Scientist: How does a small protein grip an exposed strand edge, where backbone groups want hydrogen-bond partners and aromatic rings sit between charged side chains? The target is a VOC domain-containing protein from unclassified Acidobacteriota, possibly one domain of it, and the design is an 89-residue minibinder.

Target: MPQGHRTVTPFIHPRGVPSYIDFLTRAFSAVEEFRHEVQGLIMHARIRIGDGAIEMADTKGRAEPMKTAFYLYVADCDALYQQAVSAGATPLSPPVDQWYGDRVGSVQDAMGITWYIARPA

Starting binder: GPPKKATVVLTVKNKDGKTEEAKLTYSLEALKRRGSEPHSVDVSSLQGLRLRVDVSVVDDKVSVDISILGSDNDYDVSDLDVYYKVYLH

The two are predicted to dock like this:
Amino acid sequence: MPQGHRTVTPFIHPRGVPSYIDFLTRAFSAVEEFRHEVQGLIMHARIRIGDGAIEMADTKGRAEPMKTAFYLYVADCDALYQQAVSAGATPLSPPVDQWYGDRVGSVQDAMGITWYIARPA
Amino acid sequence: GPPKKATVVLTVKNKDGKTEEAKLTYSLEALKRRGSEPHSVDVSSLQGLRLRVDVSVVDDKVSVDISILGSDNDYDVSDLDVYYKVYLH
């Protein structure tokens, strides 16, 4: 398996891939690994957050954003939560210690995707 | 500072002078780690042309390999000009 690939990689269709990549970069320190553009549309891009990747493509606004959620494990969830809110994500819950050991906050982005931002037990 | 990204601008031109561009932008760090990043590029406005573009880093240089995978009902690829430029930034 090539470095940076897993059996499963999420693939999403946000409205306006370039601005969404900008948001992910600011919110989660994402790294754009590549983008492929034809006639002003992003045909494919891969964005890395930590050791995981999310791929995406533009739909010219025809596809509705998917309602889904991602769960991020990071060392400092309080800092990343604040970084995401500062980048424009909507706070849903501030980070709090959960009964199962994680400390978890949550935000929602403009595409309607929920991001759980957690420090593991 | 040293460049962090490479952009390959691929241009396809038919005998009638119509052109299509594709831009493939890579993080050099990610590209070096993977070795190569092959793509199928669909340039549909020019006879439905499909290309395989393989971008890699060899000895700190960006290398691009392009193959024609096919086209709609018109396989006379001798009438096509395919060229590219690489920008480091």
């Amino acid at each position: 398996m090539p470095q940076g690939h897993r059996t499963v990689t999420p693939f999403i269709h946000p409205r306006g891939v370039p601005s969404y990549i900008d948001f992910l970069t600011r919110a989660f320190s994402a790294v754009e690994e590549f983008r492929h553009e034809v006639q002003g549309l992003i045909m494919h891009a891969r964005i890395r957050i930590g050791d995981g990747a999310i791929e995406m493509a533009d739909t010219k606004g025809r596809a509705e954003p998917m309602k889904t959620a991602f769960y991020l494990y990071v060392a400092d969830c309080d800092a990343l939560y604040q970084q995401a809110v500062s980048a424009g994500a909507t706070p849903l819950s501030p980070p709090v210690d959960q009964w199962y050991g994680d400390r978890v906050g949550s935000v929602q982005d403009a595409m309607g995707i929920t991001w759980y931002i957690a420090r593991p037990a | 500072g040293p460049p962090k990204k490479a952009t390959v601008v691929l241009t396809v031109k038919n005998k009638d002078g119509k052109t299509e561009e594709a831009k493939l932008t890579y993080s050099l760090e990610a590209l070096k780690r993977r070795g190569s990043e092959p793509h199928s590029v669909d340039v549909s406005s020019l006879q439905g042309l499909r290309l395989r573009v393989d971008v890699s880093v060899v000895d700190d240089k960006v290398s691009v390999d392009i193959s024609i995978l096919g086209s709609d009902n018109d396989y006379d690829v001798s009438d096509l000009d395919v060229y590219y430029k690489v920008y480091l930034h």

Colleague: All structures and outcomes here are computed, with nothing measured experimentally. The binder's second strand pairs with the target's, Lys23, Thr25 and Ser27 making backbone hydrogen bonds to target Glu37, Arg35 and Glu33. Binder Leu24 and Val41 rest against target His36, while binder Tyr26 and His39 meet target Phe34. A binder helix lies near the target's N-terminal loop. Each variant is compared with the parent, the best design so far.

Scientist: What happens with glutamate in place of binder Leu24, methionine in place of Thr25 and aspartate in place of Ser27?

Colleague: That is expected to reduce affinity greatly. No reliable pose emerges, so the new contacts are unknown. The variant puts charge where leucine covers target His36 and beside target Glu33, either of which might hurt.

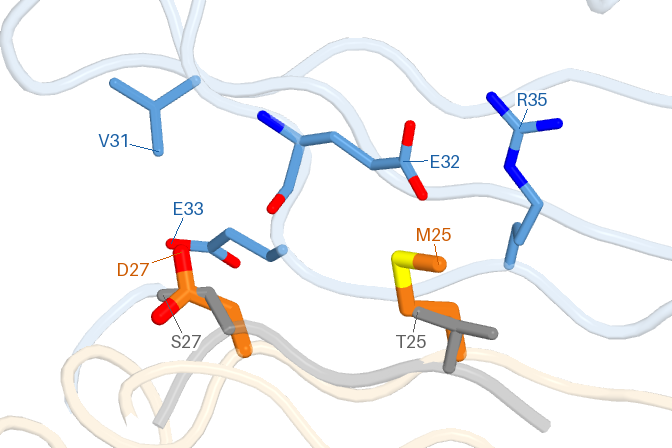
Methionine in place of Thr25 and aspartate in place of Ser27, overlaid on the parent's pose near target Glu33 and Arg35, with old side chains gray, new ones orange and target residues blue. Throughout, dashed lines are the polar contacts of just the one model drawn; the description keeps to bonds found in a majority of the models.

Scientist: And glycine in place of Glu20, arginine in place of Leu24 and serine in place of His39?

Colleague: These are also expected to reduce affinity sharply, and the binder cannot be placed with confidence. The original side chains hydrogen-bond to target Gln39 and pack against His36 and Phe34, respectively; which matters most is unclear.

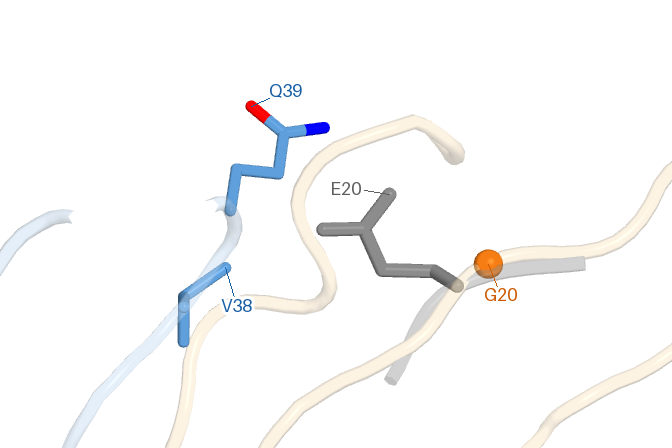
Glycine in place of Glu20, overlaid on the parent's pose near target Val38 and Gln39.

Scientist: What about glutamine in place of Glu20, arginine in place of Tyr26 and glycine in place of Arg34?

Colleague: Affinity is expected to be much reduced, again without a trustworthy pose. The variant gives up a ring against target Phe34 and an arginine that hydrogen-bonds to target Gln3 and His5. Glycine may also loosen the helix.

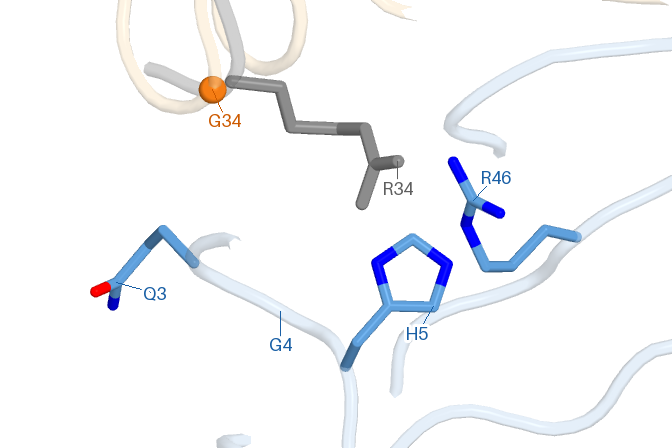
Glycine in place of Arg34, overlaid on the parent's pose near target Gln3, His5 and Arg46.

Scientist: Serine in place of Ala22, on the pairing strand?

Colleague: Serine is expected to enhance affinity, and this becomes the parent. Alanine only grazes the target, whereas the hydroxyl hydrogen-bonds to target His36, probably satisfying a ring nitrogen with little added bulk. Binder Leu24 now reaches target Phe34 too, while binder Glu37 leaves it.

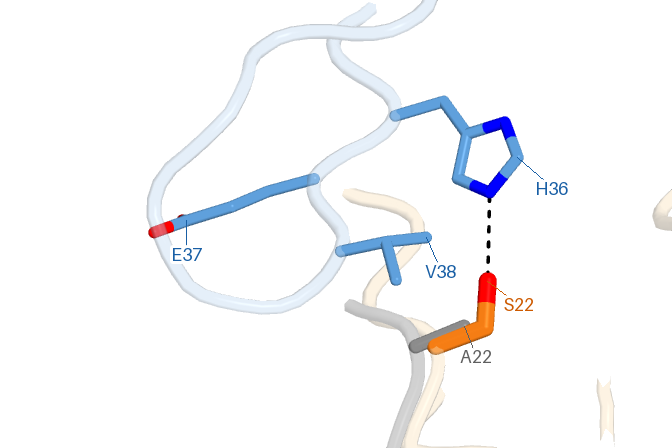
Serine in place of Ala22, with target His36, Glu37 and Val38.

Scientist: How does asparagine in place of Leu24 fare?

Colleague: It is expected to reduce affinity. Asparagine still touches target Phe34 and His36 and hydrogen-bonds to the histidine, but binder Ser22 loses its own bond there. The variant seems to trade one bond for another while sacrificing a hydrophobic surface.

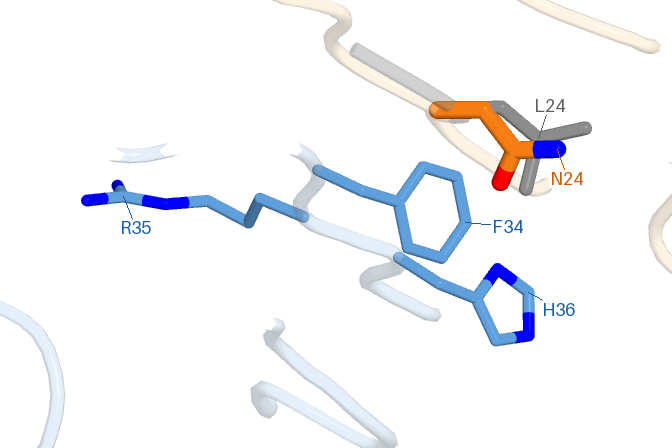
Asparagine in place of Leu24, with target Phe34 and His36.

Scientist: And isoleucine in place of Leu24?

Colleague: This too is expected to reduce affinity. Leucine spans target Phe34 and His36, but isoleucine, branching closer to the backbone, reaches only His36. Shape apparently matters as well as hydrophobicity.

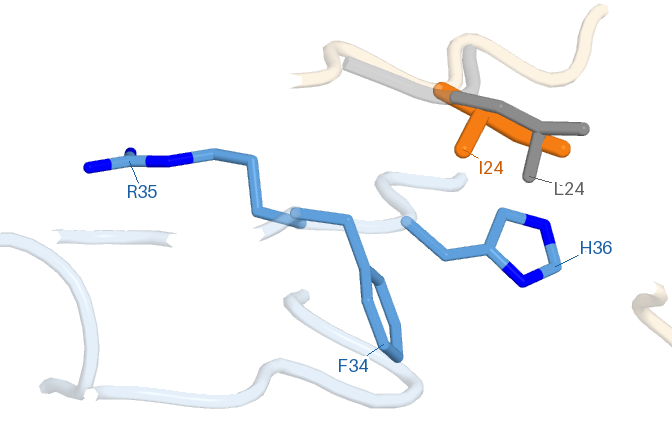
Isoleucine in place of Leu24, with target Phe34 and His36.

Scientist: Suppose isoleucine in place of Leu24 comes with proline in place of Arg34 and leucine in place of binder Glu37?

Colleague: Together they are expected to reduce affinity heavily. Isoleucine again misses target Phe34. Binder Arg34 rests on target Pro2 in this parent, whereas proline makes no lasting contact. Leucine touches Pro2, as the glutamate does, and its own effect cannot be separated.

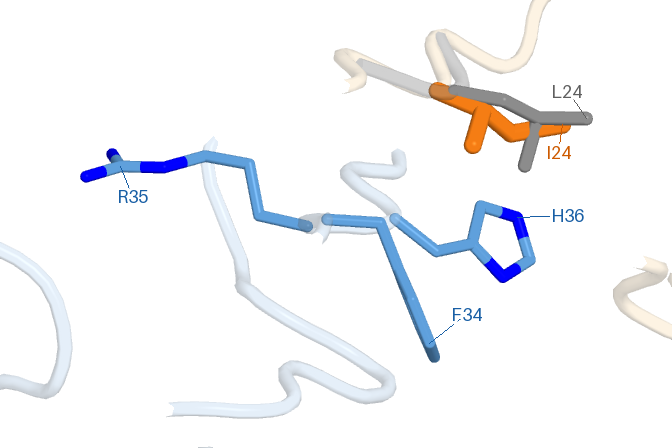
Isoleucine in place of Leu24, in the combined variant, with target Phe34 and His36.

Scientist: What does methionine in place of Tyr26 do?

Colleague: It is expected to reduce affinity by a wide margin. Methionine still meets target Phe34, but binder Leu24 no longer does. Tyrosine's flat, rigid ring may organize the packing in a way a flexible chain cannot.

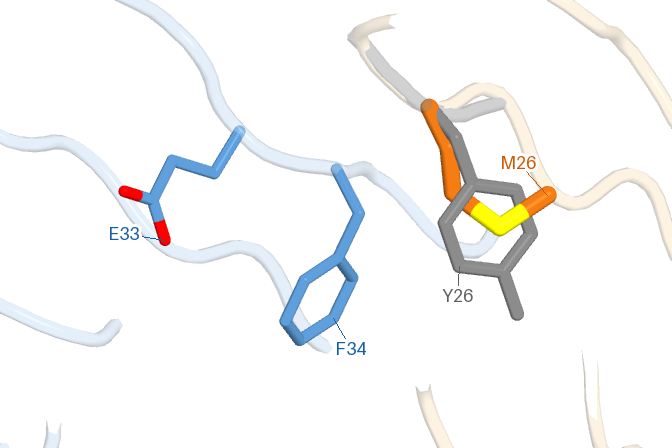
Methionine in place of Tyr26, with target Glu33 and Phe34.

Scientist: On the helix, tyrosine in place of Arg33?

Colleague: Expect greatly reduced affinity. Arginine forms a salt bridge with target Glu33, despite the like charge of target Arg48 nearby. Tyrosine instead makes a backbone hydrogen bond to target Gln3 and touches Gly4, which binder Arg34 also engages. Those gains seem not to repay the lost charge pair.

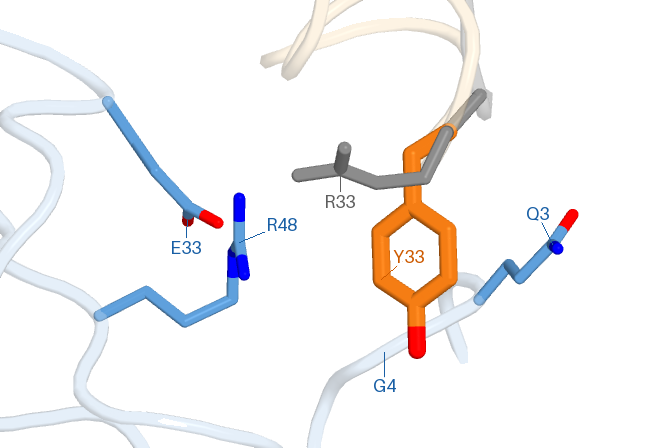
Tyrosine in place of Arg33, with target Gln3, Gly4, Glu33 and Arg48.

Scientist: And proline in place of Arg34 by itself?

Colleague: Even alone, it is expected to reduce affinity substantially. Packing against target Pro2 gives way to a glancing touch on Gln3. Proline also lacks the backbone NH a helix uses, so distortion may contribute.

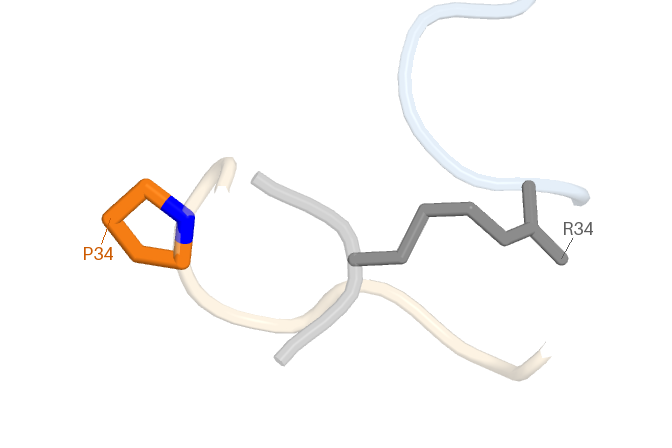
Proline in place of Arg34, with the parent overlaid on the new pose and no target residue near enough to draw.

Scientist: What of valine in place of Ser22, serine in place of Tyr26 and alanine in place of Val41?

Colleague: The set is expected to reduce affinity severely, and yields no dependable pose. It removes the hydroxyl that bonds to target His36 and shrinks two side chains covering target Phe34, plausibly undermining both anchors.

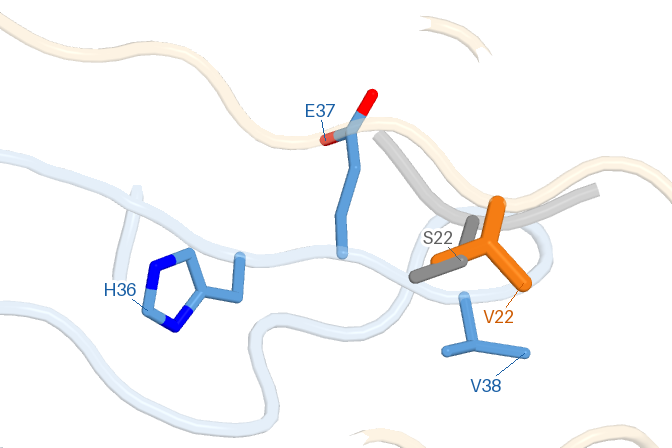
Valine in place of Ser22, with target His36, Glu37 and Val38.

Scientist: How about arginine in place of Lys5, leucine in place of Ser27 and threonine in place of Ser71?

Colleague: This combination is expected to enhance affinity, and all three carry forward. Arginine, on the binder's first strand, hydrogen-bonds to the backbone of target Glu32, where lysine has no stable contact. Leucine keeps serine's backbone pairing and packing with target Glu33, perhaps covering more of it. Position 71 makes no persistent contact either way. No single replacement can take the credit.

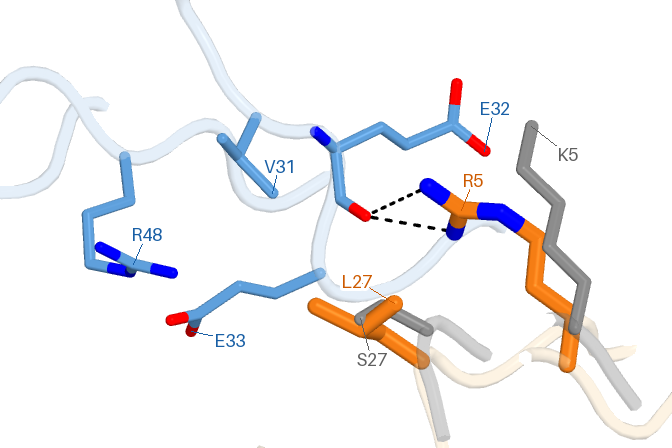
Leucine in place of Ser27 and arginine in place of Lys5, with target Val31, Glu32, Glu33 and Arg48.

Scientist: Leucine in place of binder Glu37 alone, in the loop after the helix?

Colleague: Affinity is expected to be enhanced, making this the new parent. In the preceding parent, glutamate forms a salt bridge with target Arg46; leucine packs against target Pro2 instead. Binder Arg34 settles on Pro2, away from Arg46's like charge, and binder Val41 meets target Phe34. Better packing and less repulsion seem to outweigh the bridge.

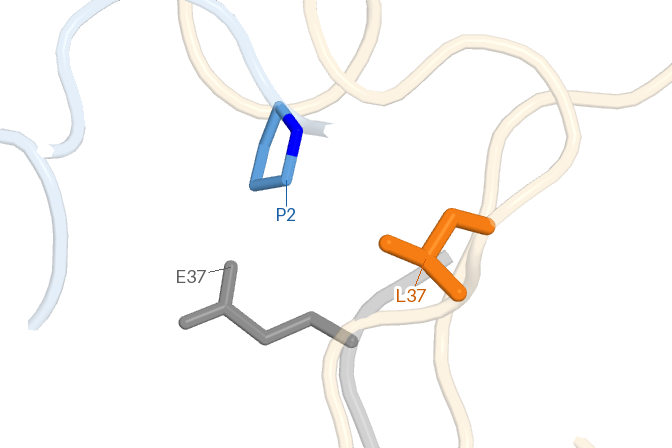
Leucine in place of binder Glu37, with target Pro2 and the parent overlaid on the new pose.

Scientist: Valine in place of Glu21?

Colleague: That is expected to reduce affinity. Both side chains merely brush the target around Glu37 and Val38, so local contacts explain little. Farther off, binder Arg34 leaves target Pro2 and approaches target Arg46 again, which may be the cost.

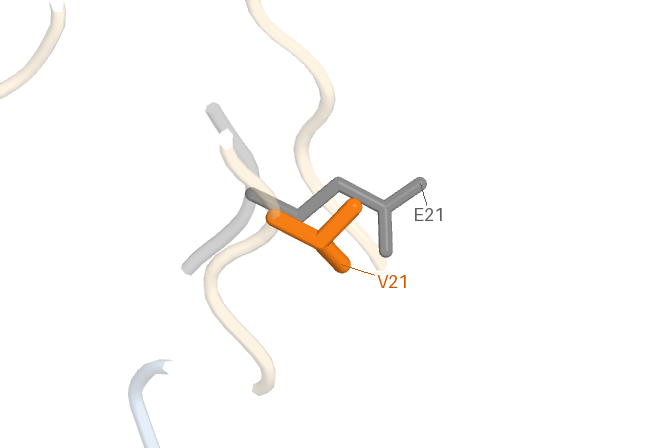
Valine in place of Glu21, with no target residue near enough to draw.

Scientist: And methionine in place of Glu21, tryptophan in place of Leu24 and valine in place of His39?

Colleague: They are expected to reduce affinity drastically. Methionine hardly meets the target, and tryptophan keeps only target His36. Binder positions 24, 39 and 41 all lose target Phe34, and Arg34 loses target Pro2. Uncovering the phenylalanine is a likely cause.

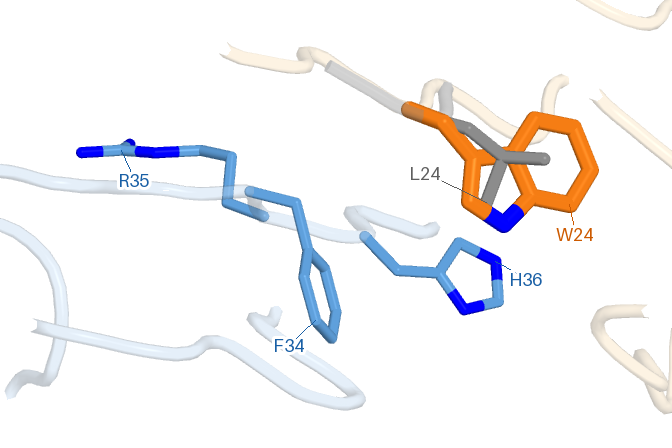
Tryptophan in place of Leu24, with target Phe34 and His36.

Scientist: What about arginine in place of Tyr26 on its own?

Colleague: Here too, affinity is expected to be greatly reduced. Arginine still lies against target Phe34, but binder His39 loses that ring, Ser22 its bond to target His36, and Arg34 its contact with target Pro2. New packing on target Val38 and Glu33 apparently cannot compensate. As with methionine, touching Phe34 seems insufficient without tyrosine's ring.

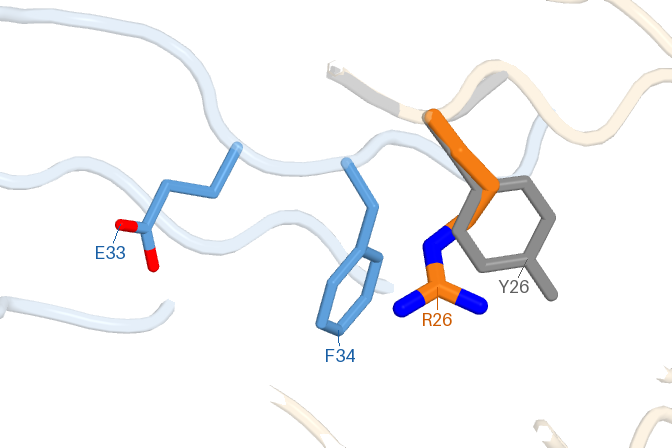
Arginine in place of Tyr26, with target Glu33 and Phe34.

Scientist: What if alanine returns in place of Ser22?

Colleague: The reversal is expected to reduce affinity. Alanine touches target Val38, and binder Glu20 and Glu21 gain contacts with target Gln39, including backbone pairing. But the bond to target His36 disappears, which supports the hydroxyl's value.

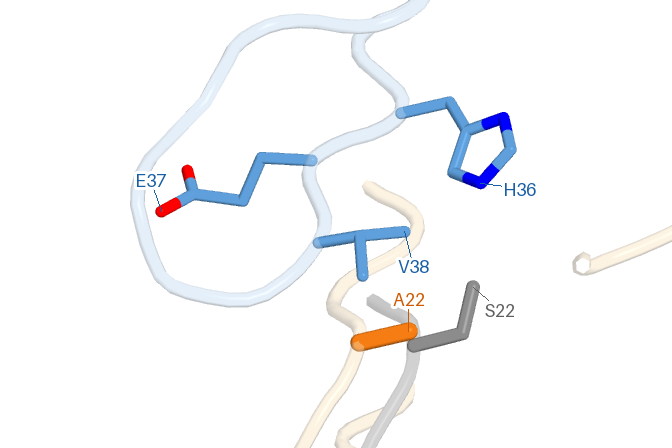
Alanine in place of Ser22, with target His36, Glu37 and Val38.

Scientist: Glutamine in place of Leu24, asparagine in place of Leu27 and methionine in place of Arg34?

Colleague: These are expected to reduce affinity steeply. The pose shifts: glutamine hydrogen-bonds to target His36 but loses Phe34, asparagine bonds to target Glu32's backbone, and methionine meets target Arg48 rather than Pro2. Binder Ser22 and Arg5 lose their bonds to His36 and Glu32, so the new amides seem only to displace existing partners. A new salt bridge from binder Lys23 to target Glu37 does not make up for it.

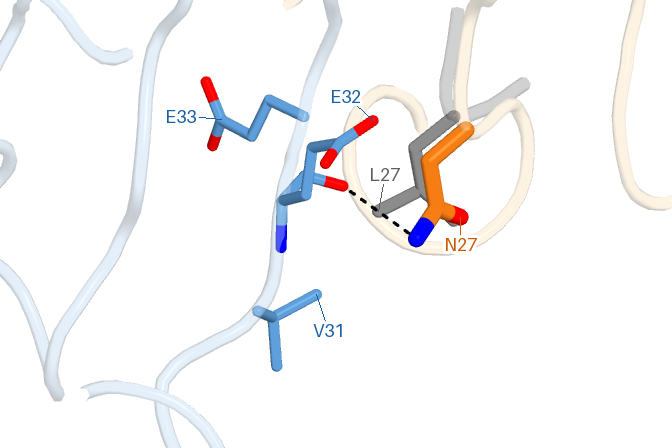
Asparagine in place of Leu27, with target Val31, Glu32 and Glu33.

Scientist: And tyrosine in place of Arg34?

Colleague: It is expected to reduce affinity a great deal. Tyrosine trades target Pro2 for packing on Gln3, Gly4 and Glu33, plus a hydrogen bond to Glu33, while binder Val41 loses target Phe34. The contacts do not fully explain so large a penalty.

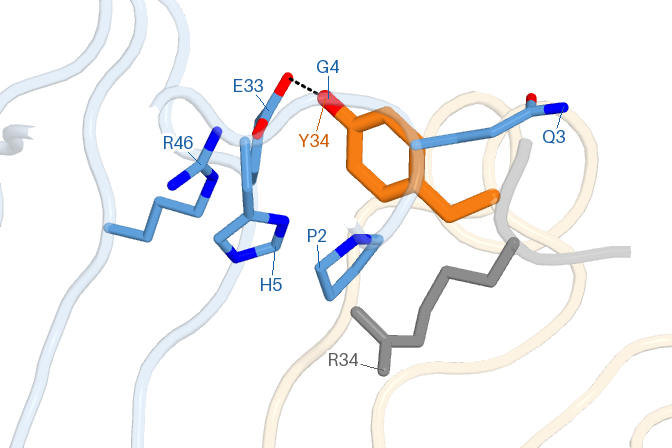
Tyrosine in place of Arg34, with target Pro2, Gln3, Gly4 and Glu33.

Scientist: Which design comes out best overall?

Colleague: The one carrying Arg5, Ser22, Leu27, Leu37 and Thr71. It is expected to enhance affinity greatly over the start, and its interface is predicted with confidence.

Final binder: GPPKRATVVLTVKNKDGKTEESKLTYLLEALKRRGSLPHSVDVSSLQGLRLRVDVSVVDDKVSVDISILGTDNDYDVSDLDVYYKVYLH

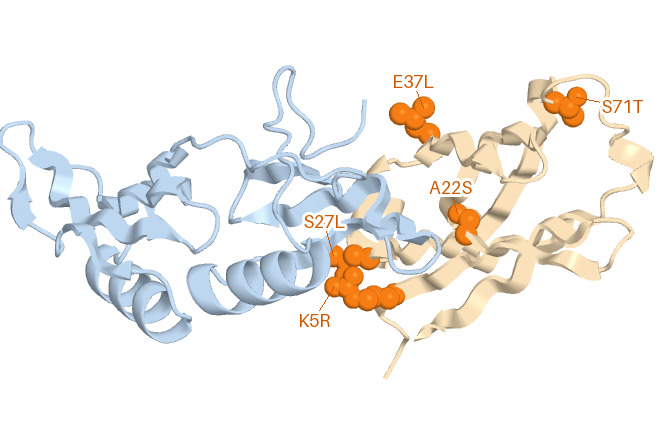
The whole final complex, with the target pale blue, the binder pale orange and side chains differing from the start as orange spheres.

Scientist: So what does this target want from a binder?

Colleague: The predictions favor a strand paired through binder positions 23, 25 and 27, with target Phe34 covered by Leu24, Tyr26, His39 and Val41. Position 24 suits a leucine spanning Phe34 and His36, position 26 an aromatic ring, and position 22 a small hydroxyl for His36. On the helix, they favor Arg33 pairing with target Glu33, and Arg34 joining the loop's Leu37 against target Pro2. Arg5 and Leu27 are supported only as a group with Thr71.

They disfavor polar or differently shaped side chains at 24, losing the ring at 26, and replacing either of those helix arginines. Above all, they argue against adding contacts that displace the packing on target Phe34 or serine's bond to target His36.